# Fitting a minibinder to riboflavin synthase

A leucine sits in a loop of riboflavin synthase from Photobacterium leiognathi, just ahead of two glycines, offering a binder both a greasy side chain and a backbone to hydrogen-bond with. Nearby, a helical stretch presents methionines, leucines and tyrosines among charged residues. Our 92-residue minibinder spans both surfaces.

Target sequence: MFTGIIESIGNIGAIIRHNEDLSIVVNTNNLDISDVNIGDSIATNGVCLTVSKLLPSGYTADLSLETYKRTAFHSYRIGQEVNLEKAMLPTTRLGGHLVSGHVDGVGEVIEFKRNGRAINIWVAVPVQLKKYLSEKGSVTIDGISLTINAVYQNVIKLTIVPHTLAETNLVNINIDKKVNVEIDMMARYLEKLIKVDRYESEKTSNVSMDLERYGFIS

Starting binder: PSEAETIKAYMESPDSQEEIREFISFTREVYRFYMAMFESGREYSKEEVEFMLKILYQLRSIHRELLKFSDNPEAREALRMVEELLEIAEAL

Predicted starting complex, target first:
Amino acid sequence: MFTGIIESIGNIGAIIRHNEDLSIVVNTNNLDISDVNIGDSIATNGVCLTVSKLLPSGYTADLSLETYKRTAFHSYRIGQEVNLEKAMLPTTRLGGHLVSGHVDGVGEVIEFKRNGRAINIWVAVPVQLKKYLSEKGSVTIDGISLTINAVYQNVIKLTIVPHTLAETNLVNINIDKKVNVEIDMMARYLEKLIKVDRYESEKTSNVSMDLERYGFIS
Amino acid sequence: PSEAETIKAYMESPDSQEEIREFISFTREVYRFYMAMFESGREYSKEEVEFMLKILYQLRSIHRELLKFSDNPEAREALRMVEELLEIAEAL
């Protein structure tokens, strides 16, 4: 499990294709990997990867062709900046939201605007994920836990505060950037509860009221 | 068929049952992780306790709703796990 609070920005050092899978080399830069063992998990732009080899400069992980094709990894080149988070330990400070490291789809940055030291970004998400996204809910973008400010069809508006901007790959944001999207697991199950409640409860319920009733937003 | 029969059939569908199993599994992961944190003996900030409680209240609510429609032994066990964690976290 992960928090969605990024520890360091690394980069892709190598992509090695095999017959049935790939190996990637990740340069970890400022991330302290002295406590990382082979078999441990590191989220790499929000994708939970298992360390197969430790290097002085980072780690190697194996990646299935399915994961490569289903995530933004299929568009990466050597030098691609990646957000890094080591898997939670009992001593890890809690924050963000619970993040699995299983990407639900690939989104695209369609617009961004500076607002003082912060930025607003608009991300188009796959339309099938729209139902899990709500104002004031959580979403994970390239492994970064973020609060949804507004939803417009399949487009979400996010406000990136200066600290998050400085500590993540969002510092080099561009229009058309492909991003890994993971929905909040609690929101996935809440969508199910709303469907059941609509059968039992009358027409007065709505998604925002149901989220407040079940304690997912305030 | 009545509305109640329609809702029951939906809750018993293969897709609904798979999602329920995934949530029970997720709840067990949270249980193992939180118990390891509590056993570590470290101190928690007010913000960390609030984070734990928010997650636990949401899990409790979900499993209580599931049990209204089905007496699922695994969901009932998961609810007991969440209630155990709540007793510990609320005392922090």

Every structure and outcome here comes from a computed model of the interface, and none is measured. Each step mutates the incumbent, the best design so far, and its mutations carry forward only if the variant takes over. Mutated residues always belong to the binder, and the partners they touch belong to the target.

## Along the target's loops and helix

The first step pairs Phe23 to Leu with Phe33 to Asp. Phe23 lies against target Met185, Met186 and Tyr189, and Phe33 against Met1, Met88, Leu89 and Pro90. In this variant, the predicted interaction is preserved, and the starting design stays. Leu23 keeps only Tyr189, while Asp33 grazes Met1 and Met88. Binder Gln58 and Ile62 pick up target Leu190, which may offset the losses.

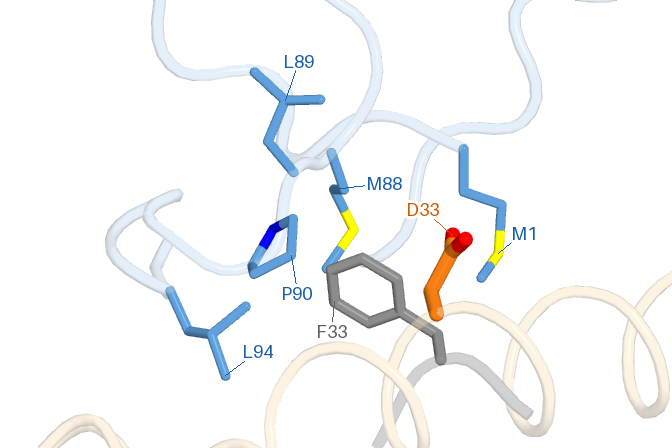
Phe33 to Asp near target Met1, Met88, Leu89 and Pro90, with the old side chain gray, the new one orange and target residues blue. Only one of the repeated predictions is pictured each time, with dashes for its possible hydrogen bonds; the text follows the consensus of the predictions, so the two can differ.

Next come Ser45 to Thr and Ile55 to Asn. Ser45, in a binder loop, has no steady partner, while Ile55 on helix 3 touches target Leu98. The variant's predicted affinity rises above the incumbent's, and it takes over. Thr45 brushes Arg93, and Asn55 still meets Leu98. A polar side chain may suit position 55, but this step cannot separate the two mutations.

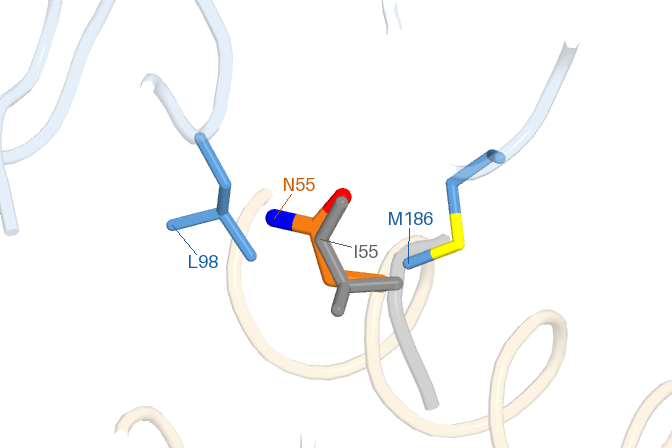
Ile55 to Asn, with target Leu98 and Met186.

Glu65 to Leu changes a helix 3 residue resting on target Leu193. The bottom line is that modelled binding is about the same, so Glu65 stays. The leucine reaches Ile194 and Asp197 as well, but binder Glu19 loses its salt bridge to target Lys192, perhaps cancelling the gain.

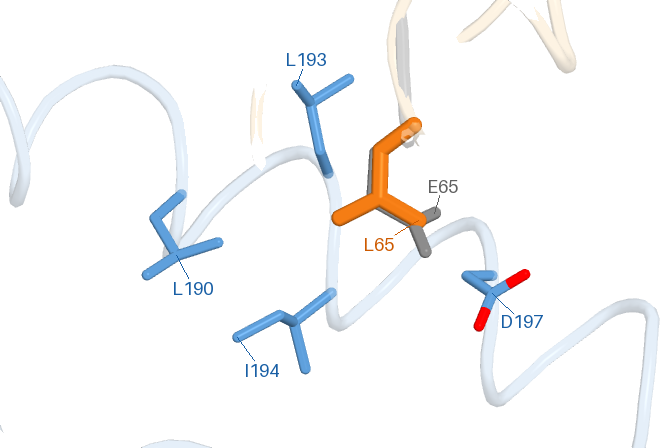
Glu65 to Leu near target Leu193, Ile194 and Asp197, with the old binder laid onto the new pose.

Met37 to Ile alters the helix 2 side chain covering target Pro90 and Leu94. Predicted affinity is retained, and the incumbent stands. Isoleucine touches the same pair, suggesting that either hydrophobic shape can cover this patch.

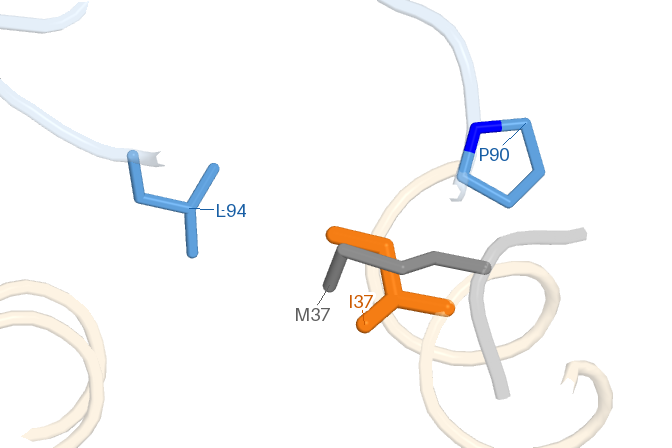
Met37 to Ile, with target Pro90 and Leu94.

## The binder's second helix and adjoining loop

Asp15 to Gln removes a charge from a position with no steady target contact. This seems not to matter for predicted binding, and it is set aside. Glutamine finds no lasting partner either, which probably explains the tie.

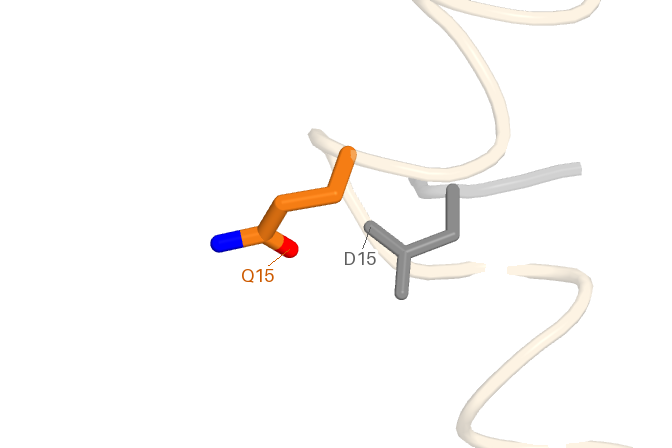
Asp15 to Gln, with no target residue close enough to draw.

Next door, Ser16 to Ile replaces another residue that lacks a stable partner in the incumbent. This form is predicted to grip the target slightly more tightly and becomes the incumbent. Ile16 lightly touches target Lys192, possibly sheltering the hydrocarbon stem of the lysine, although binder Glu19 loses its salt bridge there.

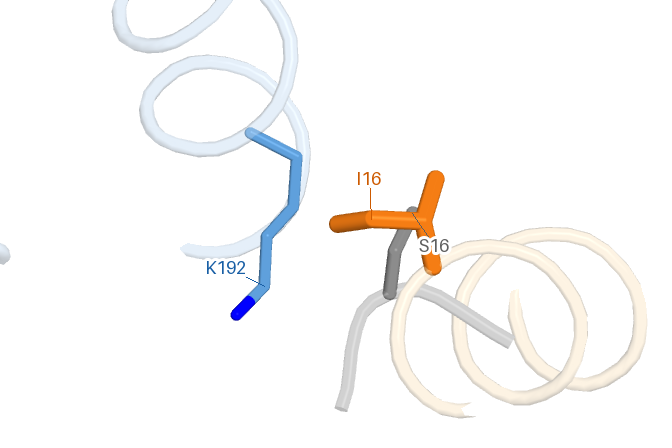
Ser16 to Ile, with target Lys192.

Glu43 to Lys reverses a charge in the binder's loop, where Glu43 makes a backbone hydrogen bond to target Arg93. The modelled interaction is preserved, and Glu43 remains. Lys43 has no steady contact, so that hydrogen bond appears dispensable.

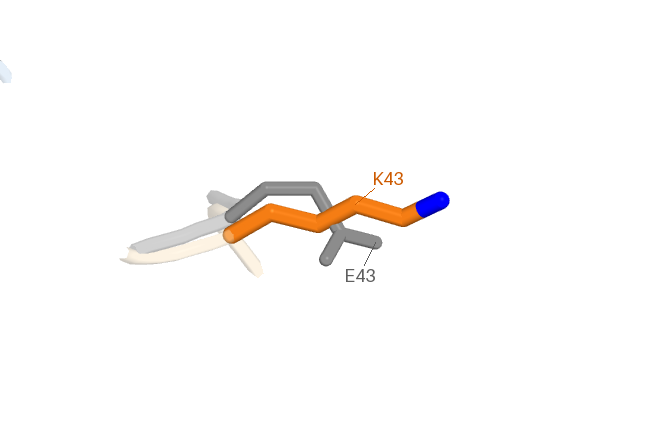
Glu43 to Lys, with no target residue within drawing range.

Glu19 to Met now arrives together with Phe23 to Leu. Glu19 forms a salt bridge with target Arg188 and leans on Lys192, while Phe23 touches Tyr189. Computed affinity climbs above the incumbent's, and both mutations carry forward. Met19 lies across Tyr189, Lys192 and Leu193, and Leu23 keeps Tyr189. A flexible nonpolar chain plausibly suits this helical face better than a carboxylate, though neither mutation is tested alone.

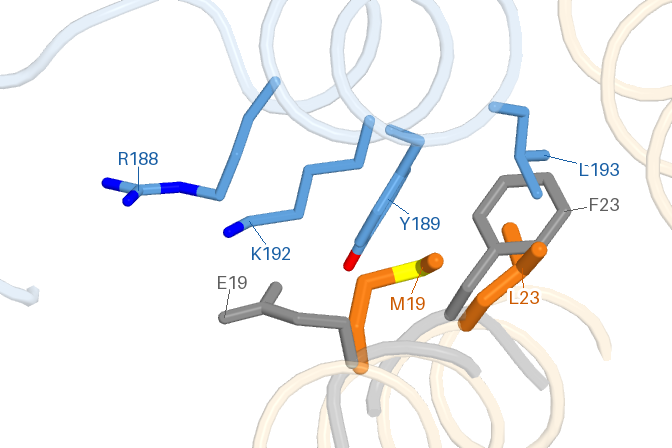
Glu19 to Met and Phe23 to Leu, with target Arg188, Tyr189, Lys192 and Leu193.

Phe33 to Val and Ala36 to Phe shift an aromatic ring one turn along the helix. Phe33 contacts target Met1, Met88, Leu89 and Pro90, while Ala36 only skims Pro90. The result is poorer predicted binding, and the pair is dropped. Val33 keeps the methionines and Phe36 takes Leu89 and Pro90, but binder Val30 loses target Met1 and binder Met37 loses Pro90. The relocated bulk may disturb its neighbors. Losing Phe33 is an incomplete explanation, since the earlier Asp33 variant holds level.

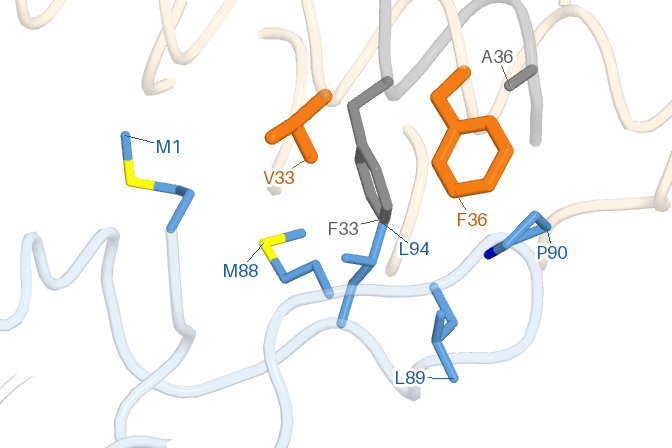
Phe33 to Val and Ala36 to Phe, with target Met1, Met88, Leu89 and Pro90.

## Around target Leu94, Leu98 and Met186

Lys54 to Thr shortens a helix 3 residue that just reaches target Ser138. Expected affinity is retained, leaving the incumbent in place. Threonine grazes Gly215 instead, apparently trading one marginal contact for another.

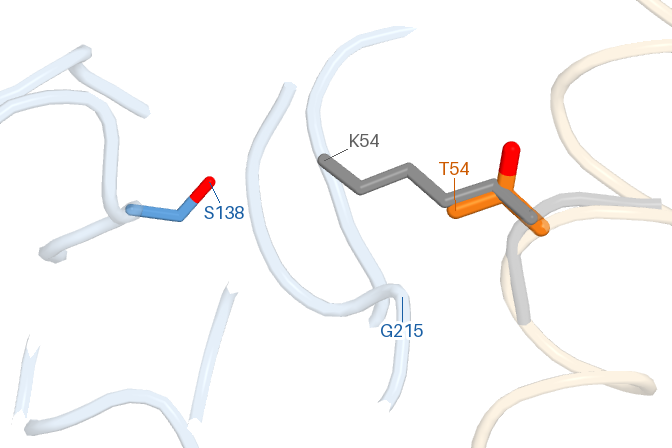
Lys54 to Thr, with target Ser138 and Gly215.

Leu59 to Met changes a side chain seated against target Met186. This seems to hurt binding in the model, so Leu59 stays. Methionine touches the same residue, and the contacts do not explain the drop. One possibility is that its more flexible chain costs more to hold still.

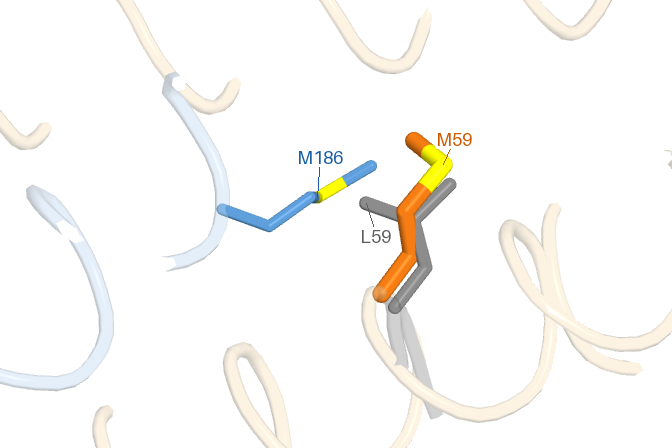
Leu59 to Met, with target Met186.

Glu48 to Gln comes with Leu66 to Tyr. Glu48 rests against target Leu94 and hydrogen-bonds to its backbone, while Leu66 touches Leu193. This form is predicted to grip far less tightly and is discarded. Both new residues keep those neighbors, but Gln48 lacks the hydrogen bond, and binder Asp15 and Ile16 let go of target Lys192. An amide is a weaker acceptor than a carboxylate, and tyrosine is bulkier than leucine, so either mutation could be responsible.

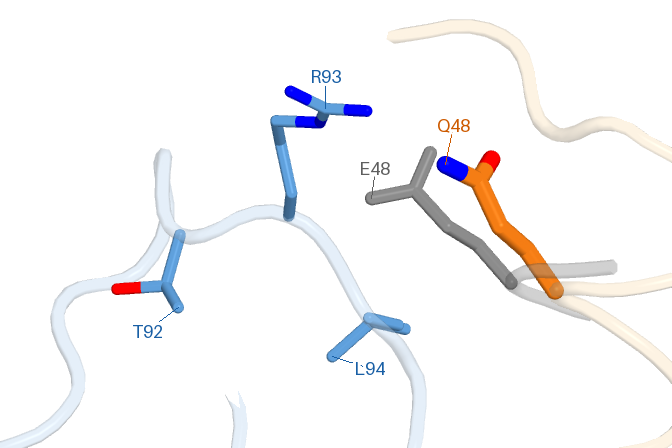
Glu48 to Gln, with target Thr92, Arg93 and Leu94.

Asn55 to Leu revisits the position touching target Leu98. The predicted interaction is greatly weakened, and Asn55 stays. Leucine still meets Leu98, so that contact alone cannot account for the difference. Designs with asparagine now outrank those with isoleucine or leucine, this time in an isolated comparison, which suggests that the spot prefers a compact polar group despite its greasy neighbor.

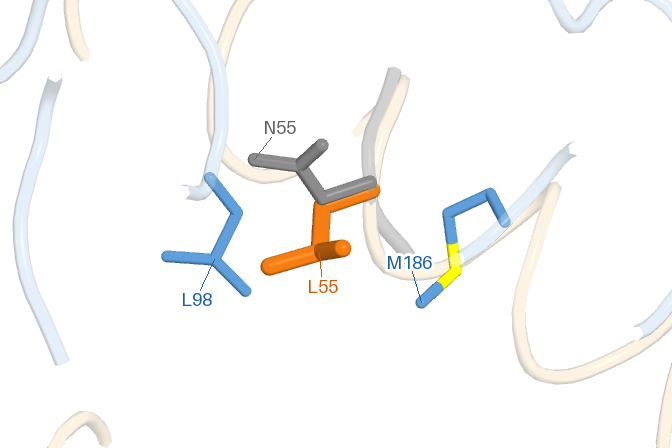
Asn55 to Leu, with target Leu98 and Met186.

Val30 to Ile adds a carbon to a helix 2 residue touching target Met1. Predicted affinity stays about level, and the incumbent holds. Ile30 also reaches Leu98, but binder Phe33 loses target Met1, so contact may simply be redistributed.

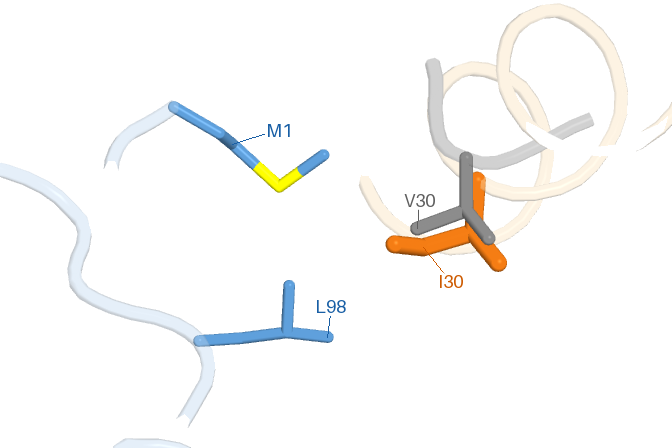
Val30 to Ile, with target Met1 and Leu98.

Thr6 to Ile is paired with Glu48 to Asp. Thr6, on helix 1, lies against target Tyr199, and Glu48 holds Leu94 and its backbone. On balance, computed binding is unaffected, and neither is kept. Ile6 makes glancing contact with Tyr199, Leu211 and Ile217. Asp48 preserves the backbone hydrogen bond, suggesting that a shorter carboxylate can do the same job.

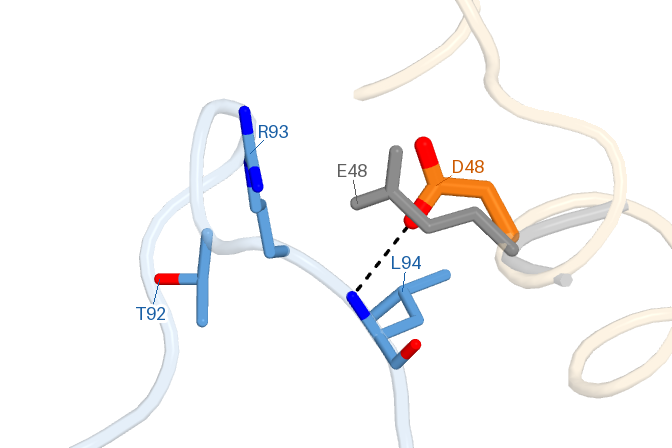
Glu48 to Asp, with target Thr92, Arg93 and Leu94.

## The binder's third helix and the loop before it

Glu65 to Leu returns on the current incumbent, where Glu65 touches target Leu193 and sits near the similarly charged Asp197. Predicted affinity improves, and the mutation is adopted. Leu65 contacts Leu193, Ile194 and Asp197, and binder Lys68 gains a salt bridge to target Glu200. Relief of charge repulsion is a plausible reason. In the earlier tie, that repulsion is not evident and a salt bridge is lost, so the surrounding design seems to matter.

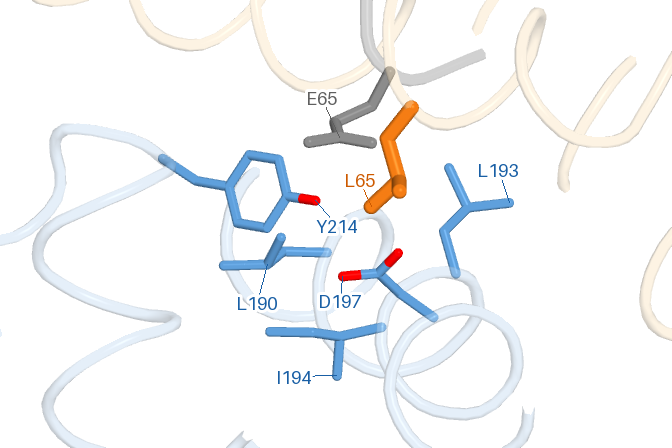
Glu65 to Leu, with target Leu190, Leu193, Ile194 and Asp197.

Arg42 to Asn shortens a loop residue that hydrogen-bonds to the backbone of target Pro90 and Thr92, touches Thr91 and lies near the positive Arg93. The change seems to make little difference to modelled binding, and Arg42 stays. Asn42 only brushes Pro90, Thr91 and Arg93. Losing the repulsion may compensate for losing the hydrogen bonds.

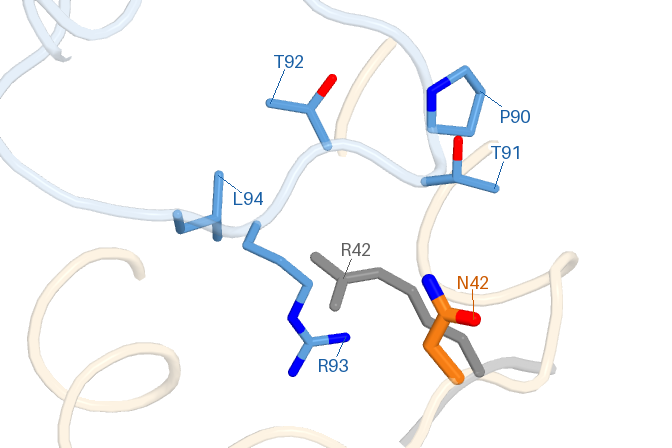
Arg42 to Asn, with target Pro90 through Leu94.

Glu48 to Asp now accompanies Phe69 to Tyr. Glu48 holds target Leu94 and forms a salt bridge with Arg93, while Phe69 covers Val196, Asp197 and Glu200. This form is expected to grip about as tightly, so the incumbent remains. Asp48 keeps the Leu94 hydrogen bond but gives up Arg93, and Tyr69 adds hydrogen bonds to Asp197 and Glu200. The effects may cancel, or each may be small.

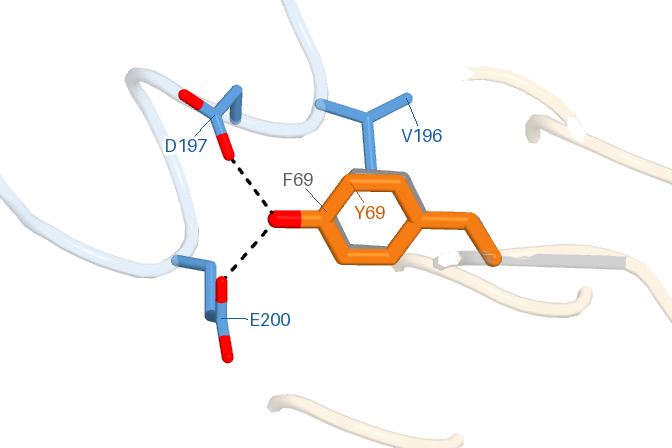
Phe69 to Tyr, with target Val196, Asp197 and Glu200.

Ser61 to Val changes a helix 3 residue with no regular target partner. The predicted interaction is slightly strengthened, and the variant becomes the incumbent. Val61 grazes target Leu190, and binder Ile62 settles against it too, probably extending the nonpolar patch a little.

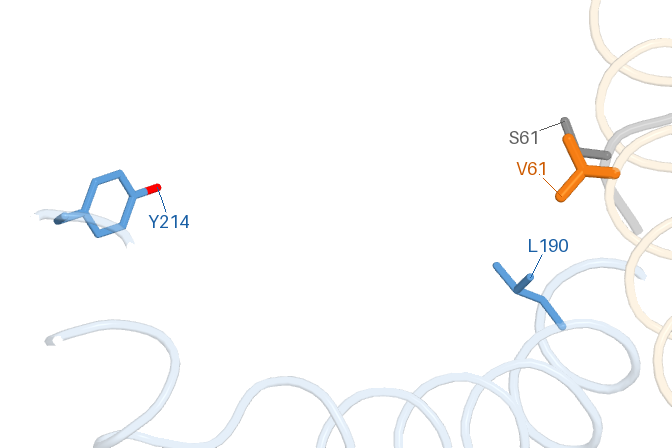
Ser61 to Val, with target Leu190 and Tyr214.

## The whole interface

This incumbent is the best design overall, with predicted binding far better than the start. It carries Ser16 to Ile, Glu19 to Met, Phe23 to Leu, Ser45 to Thr, Ile55 to Asn, Ser61 to Val and Glu65 to Leu.

Final binder: PSEAETIKAYMESPDIQEMIRELISFTREVYRFYMAMFESGREYTKEEVEFMLKNLYQLRVIHRLLLKFSDNPEAREALRMVEELLEIAEAL

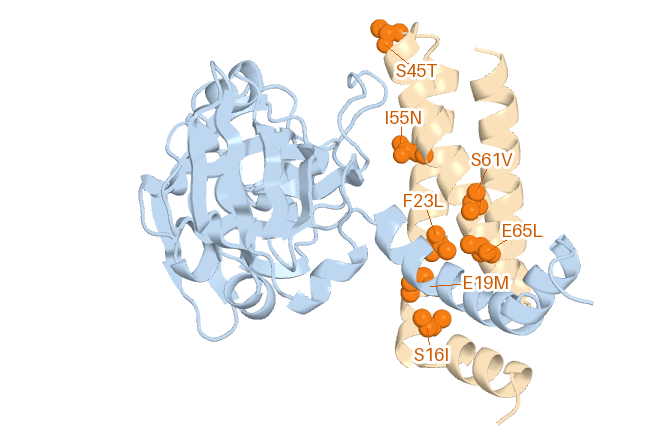
The final complex, with the target pale blue, the binder pale orange and side chains that differ from the start as orange spheres.

Along the target's helix from Met186 to Asp197, the predictions favor a broad nonpolar face: binder Ile16, Met19 and Leu23 on one side, and Leu59, Val61, Ile62, Leu65 and Leu66 on the other. Binder Phe26 and Phe69 add aromatic cover, and Lys68 pairs with target Asp197 and Glu200.

At the target's loop, the favored design is more mixed. Binder Phe33, Met37, Phe51 and Met52 supply hydrophobic contact, though the last two are never varied. Position 48 appears to suit a carboxylate, Glu or Asp, that can bond to the backbone of target Leu94, and position 55 favors polar asparagine beside target Leu98.

The predictions argue against leucine at binder position 55, methionine at 59 and an acid at 65 close to target Asp197. They also disfavor Val33 with Phe36, and Gln48 with Tyr66. Overall, they favor well-fitted hydrophobic side chains along the target's helix, with polar partners kept where the binder meets its loop.